The binder in this study, a nanobody, covered a varied surface on an SRPBCC domain-containing protein from Bacteroidota. Helices and loops rich in acidic side chains lay beside strands bearing aromatic rings. All structures and verdicts on binding below were computed, and none was measured.

Target sequence: MKEQYELEFVLPVSPKLLYQLISTEEGLSKWFADRVNIQKDNLTFVWSKENFEAKILAQKECKFFKYAWLEDIESNNNYFVEFSISSNQNDNSTILKITDFTDPHERNENIMLWNSNIDQLKRAMGING

Starting nanobody sequence: EVQLVESGGGLVQAGGSLRLSCAASGRTDGIYDMGWFRQAPGKERTFVARISFLLDTTYYADSVKGRFTISRDNAKNTVYLQMNSLKPEDTAIYYCAAKVDFGGGKTETYWGQGTQVTVSS

The two are predicted to dock like this:
Amino acid sequence: MKEQYELEFVLPVSPKLLYQLISTEEGLSKWFADRVNIQKDNLTFVWSKENFEAKILAQKECKFFKYAWLEDIESNNNYFVEFSISSNQNDNSTILKITDFTDPHERNENIMLWNSNIDQLKRAMGING
Amino acid sequence: EVQLVESGGGLVQAGGSLRLSCAASGRTDGIYDMGWFRQAPGKERTFVARISFLLDTTYYADSVKGRFTISRDNAKNTVYLQMNSLKPEDTAIYYCAAKVDFGGGKTETYWGQGTQVTVSS
């Protein structure tokens, strides 16, 4: 049984740029997957020449992008991945919140894997991770 | 796909030792964790030990701490479970598991077919 967890990252980019990087074929292909294909709510990620199918559950421009793995949906599991964007109005920093699910015994590994993905995101933005 | 082959199971008297091996082959370049689970007849599969290649750390179930040691071959995707001071309660099918990171937070777990360990009193 997987448990929900959240990570937050402060990024020196606009919400509009961040949203483009987390919600589009071109954006996600720069940091997250080798290739991404989106057809309506069908989302295909390619890693190491293998296809992984997901369903977009909801999205809102500059606010969030939420999807679920097709395998989880077919197994009647309510697991998902959500990228959420918020801003600190006082200093104009952008906060990326990631919501995901993990086996509790593997939480630290999954956090490190997300840190590695965010380092790739930072490199795609031209900032050091 | 990752294929896992366990070996080293068998029949042993209480107090004895066994060493299990698990060799991974196929698409092994994303393996970040390998470990052992066990299943006694009529019971659920339970965690025994694992080694995180990502964190370079070993973890053990309380019931085996101090008796079992997990290790890896530095050059291979092979792990070993040294089981000492075996008890009849350790009788189970022992399954190797490997976790693979494909990228982007997508991971999968692969299982071996299992190897029987029987500890007689």

Residues are numbered sequentially along each chain, without an antibody scheme. Each step made two substitutions in the nanobody and was compared with the template, the best design up to that point.

The first step made D101Y and F102W in CDR3, where the aspartate touched target L113 and the phenylalanine lay against target W47 and F52. The variant ranked better and became the template. Y101 added a hydrogen bond to target N117, and W102 spread onto target S48 and E50. Either gain may have helped.

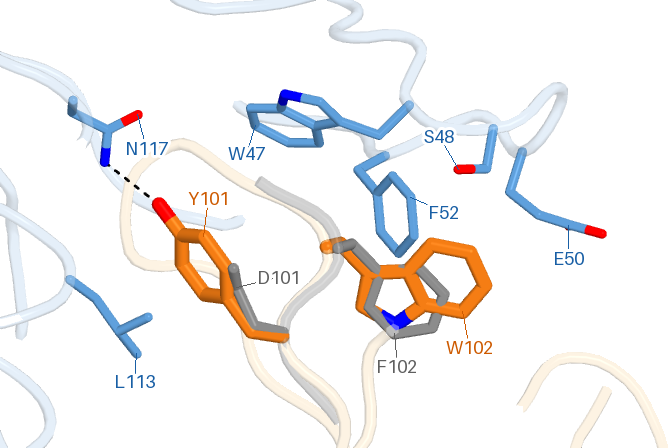
D101Y and F102W near target W47, F52, L113 and N117, with old side chains gray, new ones orange and target residues blue. In every panel, a dashed line is a polar contact in that particular model; the description keeps to bonds found in a majority of the models.

Next came W102I, replacing that tryptophan, and K106Y, replacing a CDR3 lysine that lay on target W47, F52 and W69 and formed a salt bridge with E71. The calculation strongly disfavored the pair. I102 touched only target W47 and F52, while Y106 lost W47 and hydrogen-bonded to E71. Weakening two neighboring contacts together may have been costly.

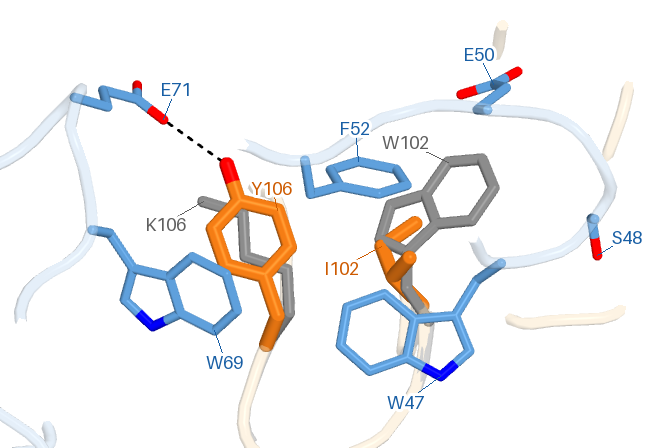
W102I and K106Y near target W47, F52, W69 and E71.

K106Y was then paired with L55A, shortening a CDR2 leucine that rested on target E109 and M112. The ranking hardly moved, and the template stayed. A55 only grazed the helix, while Y106 kept all three aromatic partners and hydrogen-bonded to target E71. Tyrosine thus seemed tolerable in this setting.

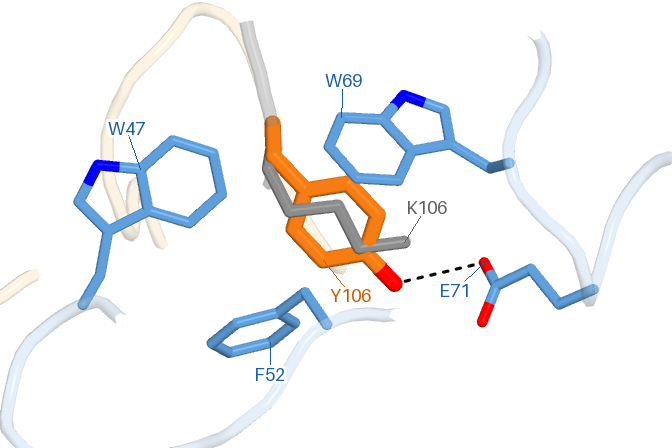
K106Y near target W47, F52, W69 and E71.

Y32F removed a hydroxyl from a CDR1 residue that hydrogen-bonded to target E106 and touched E109. With it came G104D, at a CDR3 glycine skimming target F32, W47 and W114. This variant ranked far worse, and no reliable binding pose emerged. The missing hydroxyl or a carboxylate among aromatic rings could have been responsible.

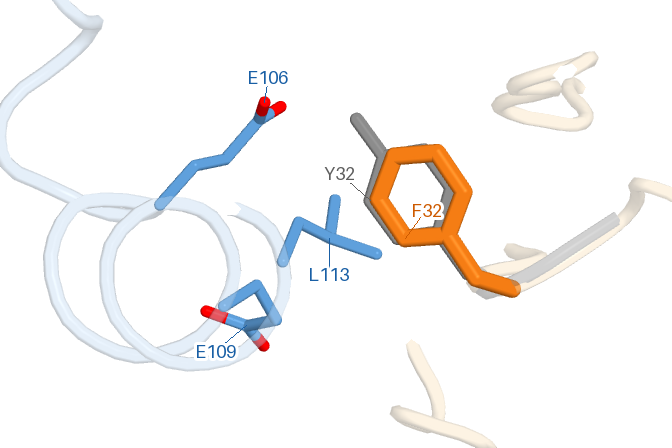
Y32F, overlaid on the earlier design's pose, near target E106, E109 and L113.

The same glycine was changed by G104P, alongside D33S, which removed a CDR1 negative charge close to target E109. These substitutions were predicted to improve binding and were kept. S33 made no lasting contact. P104 nestled against target F32, W47, W114 and N117, and the backbone of binder G105 hydrogen-bonded to target W69. Reduced repulsion and a stiffer, better-packed loop were both plausible causes.

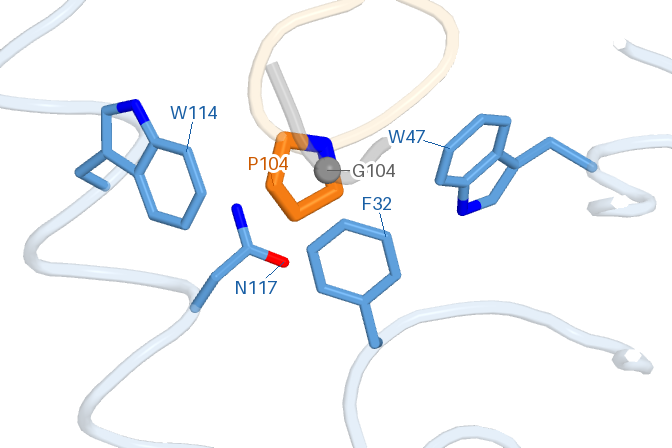
G104P near target F32, W47, W114 and N117.

L55R and W102H replaced the leucine on target N108, E109 and M112 and the tryptophan spanning target W47, S48, E50 and F52. The calculation was indifferent, so neither was kept. R55 retained the leucine's partners, but H102 touched only target F52, suggesting that broad coverage there was dispensable.

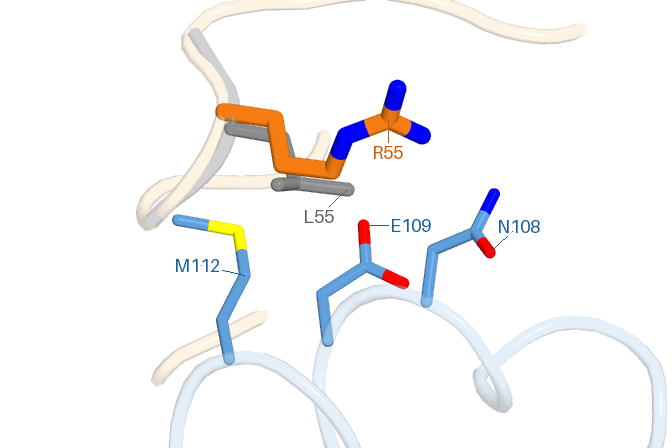
L55R near target N108, E109 and M112.

G103S altered a glycine that brushed target W47, while P104G took the proline out of its aromatic surroundings. The result ranked worse. S103 met target W47 and G104 made a backbone hydrogen bond to target N117, but the proline's packing and the bond to target W69 disappeared. A looser loop probably fitted less well.

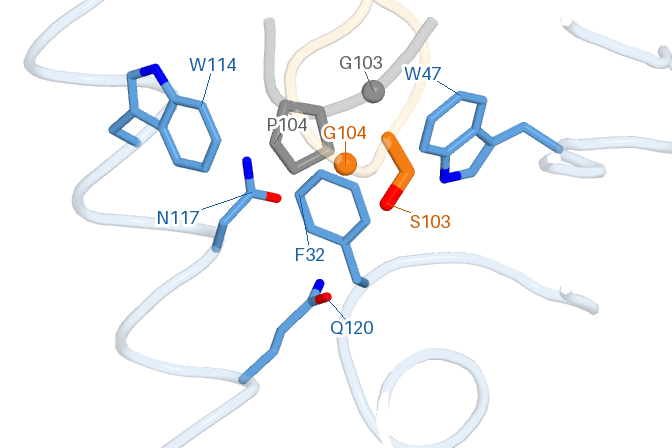
G103S and P104G near target F32, W47, W114 and N117.

L55I reshaped the leucine on target N108, E109 and M112, and Y101K replaced the tyrosine bridging target L113 and N117. Together they were predicted to impair binding. I55 lost target N108, and K101 kept L113 but lost the N117 bond. Lysine may have suited that nonpolar neighbor poorly, although the two effects were not separated.

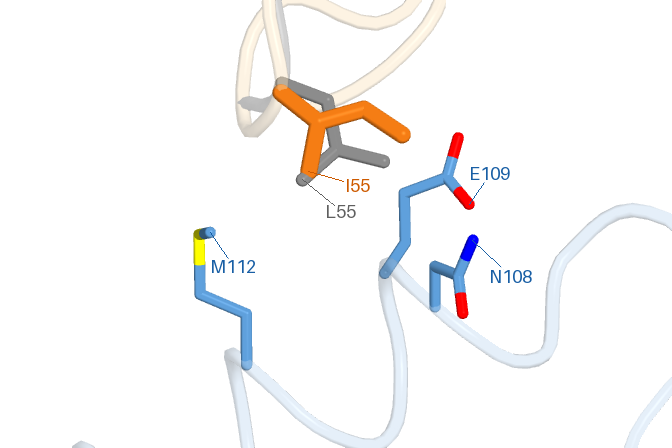
L55I near target N108, E109 and M112.

Y32D and L54M changed the tyrosine on target E109 and a CDR2 leucine lying across target E109, M112 and L113. The calculation disfavored them. M54 preserved all three contacts, whereas D32 held none steadily. Exchanging a ring for a negative charge beside glutamates was the likelier liability.

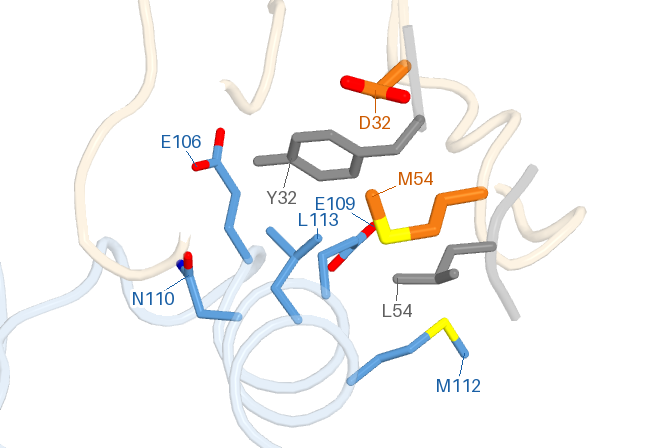
Y32D and L54M near target E106, E109, M112 and L113.

L55A and W102I were now combined, trimming the leucine on target N108, E109 and M112 and the tryptophan over the target strands. This design ranked better and took over as template. A55 made only glancing contact, I102 kept target W47 and F52, and binder Y32 gained target L113. Smaller side chains may have let the binder settle differently. Isoleucine's earlier poor showing evidently depended on context, perhaps the accompanying K106Y.

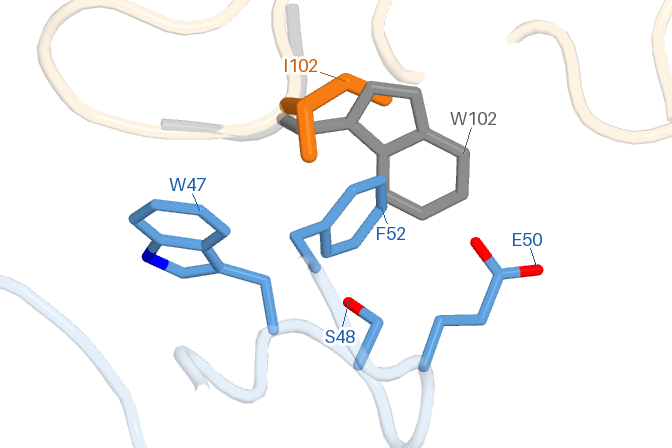
W102I near target W47, S48, E50 and F52.

K99G removed a CDR3 lysine that paired with target D103 and touched E106, while K106Y again replaced the lysine paired with target E71. Predicted binding was essentially unchanged, and the template stood. G99 had no lasting partner, and Y106 kept the aromatic contacts and hydrogen-bonded to target E71. New contacts from binder Y32 to target E106 and binder T107 to target N110 may have offset the lost salt bridges.

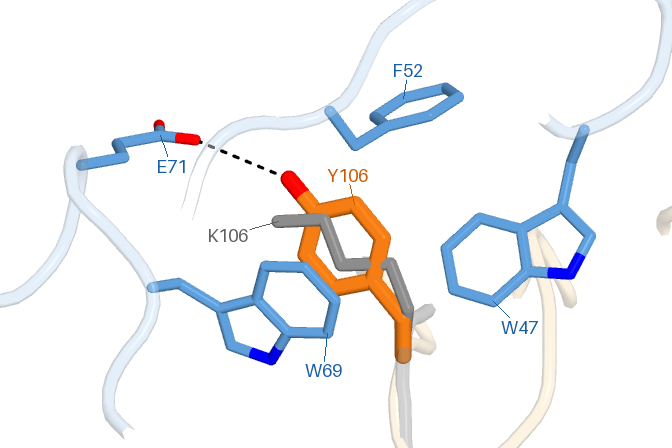
K106Y beside target W47, F52, W69 and E71.

Y59I changed a CDR2 tyrosine at the fringe of target N108 and E109, and G105L replaced the glycine whose backbone bonded to target W69. The pair was strongly disfavored. I59 merely brushed target H105. L105 reached target F32, L113, W114 and N117, but the backbone bond vanished, and binder Y32, I102 and P104 each lost a contact. The leucine probably displaced the loop.

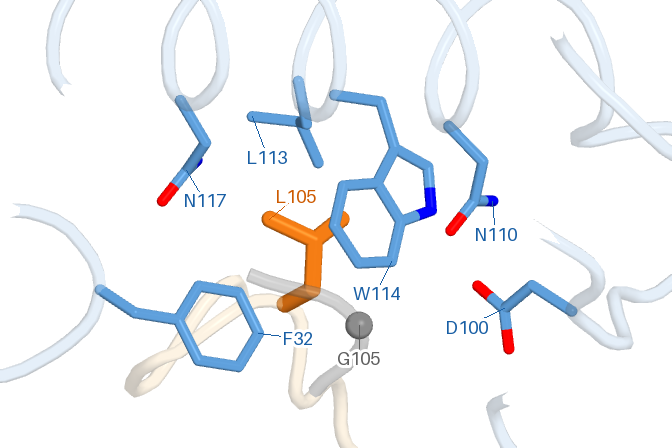
G105L near target F32, L113, W114 and N117.

I102F and P104G restored two starting residues, replacing the isoleucine on target W47 and F52 and the proline on target F32, W47, W114 and N117. The calculation predicted weaker binding. F102 kept both partners, but G104 scarcely reached the rings, and the bond to target W69 was lost again. This pointed to the proline's removal as the likely cost.

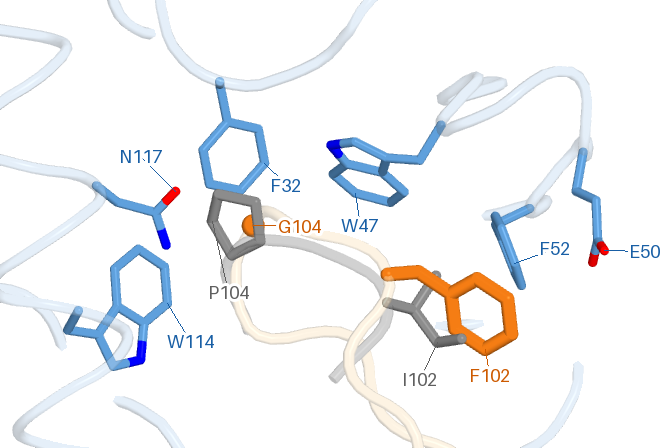
I102F and P104G near target F32, W47, F52 and W114.

K99G returned with Y101N, replacing the lysine at target D103 and E106 and the tyrosine at target L113 and N117. The calculation favored the combination, which became the template. G99 grazed target E106, and N101 kept only L113. Binder Y32 gained target E106 and N110, and framework F37 met target H105, while I102 left its aromatic partners. The benefit seemed to come from repositioning, since the substituted residues themselves lost contacts.

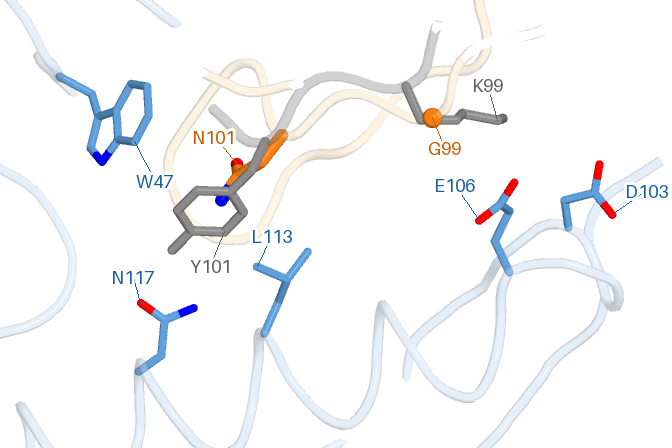
K99G and Y101N near target D103, E106, L113 and N117.

G103A and P104I enlarged the glycine skirting target W47 and F52 and the proline, now lying against target F32, A33, F45, W47 and F52. The variant ranked worse. A103 packed against target W47 and F52, while I104 touched F32, W47 and N117. A branched side chain may have been unable to reproduce proline's compact fit and backbone restraint.

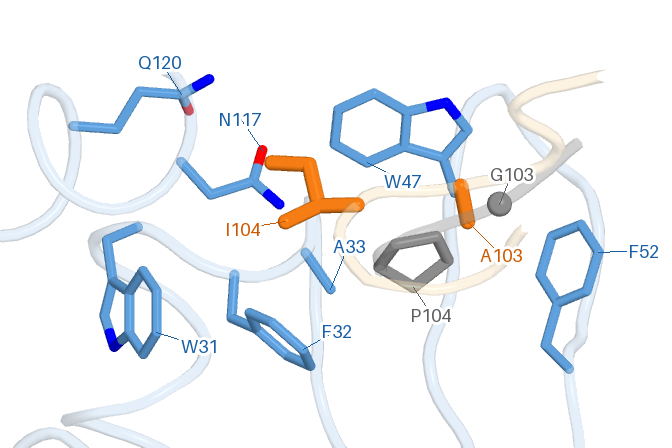
G103A and P104I near target F32, A33, W47 and F52.

R50K replaced a CDR2 arginine that bonded to the backbone of target H105 and formed salt bridges with E106 and E109. L54D replaced the leucine across target E109, M112 and L113. They were predicted to impair binding. K50 lost the bridge to target E106, and D54 touched only M112. Lysine lacks arginine's broad charged head, and aspartate probably suited this partly acidic, partly nonpolar helix poorly.

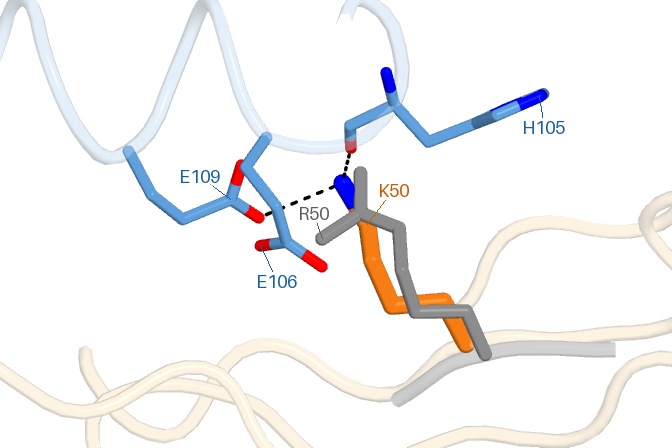
R50K near target H105, E106 and E109.

The best design was therefore the template formed by K99G and Y101N, which also carried D33S, L55A, F102I and G104P. It ranked far better than the start, with a confidently predicted interface.

Final nanobody sequence: EVQLVESGGGLVQAGGSLRLSCAASGRTDGIYSMGWFRQAPGKERTFVARISFLADTTYYADSVKGRFTISRDNAKNTVYLQMNSLKPEDTAIYYCAAGVNIGPGKTETYWGQGTQVTVSS

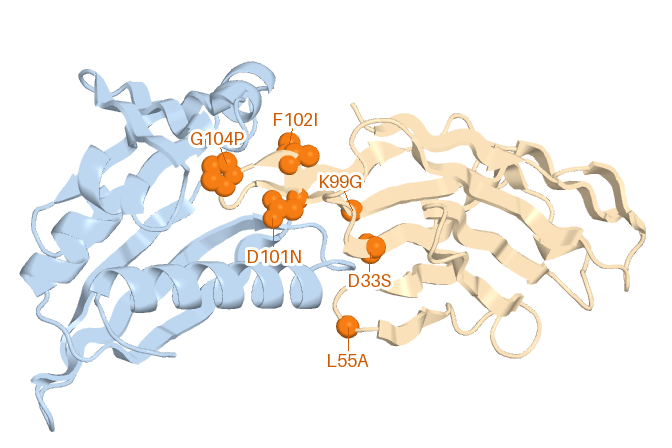
The final complex, with the target pale blue, the binder pale orange and side chains differing from the start shown as orange spheres.

The predictions favored a binder that met each part of this surface with matching chemistry, though paired substitutions left individual credit uncertain. At the target's acidic E106 and E109, they favored hydrogen-bond donors and positive charge, supplied by binder Y32, S33, R50 and S52. Target M112 and L113 suited a nonpolar residue such as binder L54. The aromatic patch around target F32, F45 and W47 suited proline at binder position 104, flanked by glycines. Binder K106 matched target W69 and E71, although tyrosine was sometimes tolerated. Large side chains were unnecessary at binder positions 55, 99, 101 and 102. The calculations argued against aspartate at 32, 54 or 104, bulk at 105, and loss of the proline.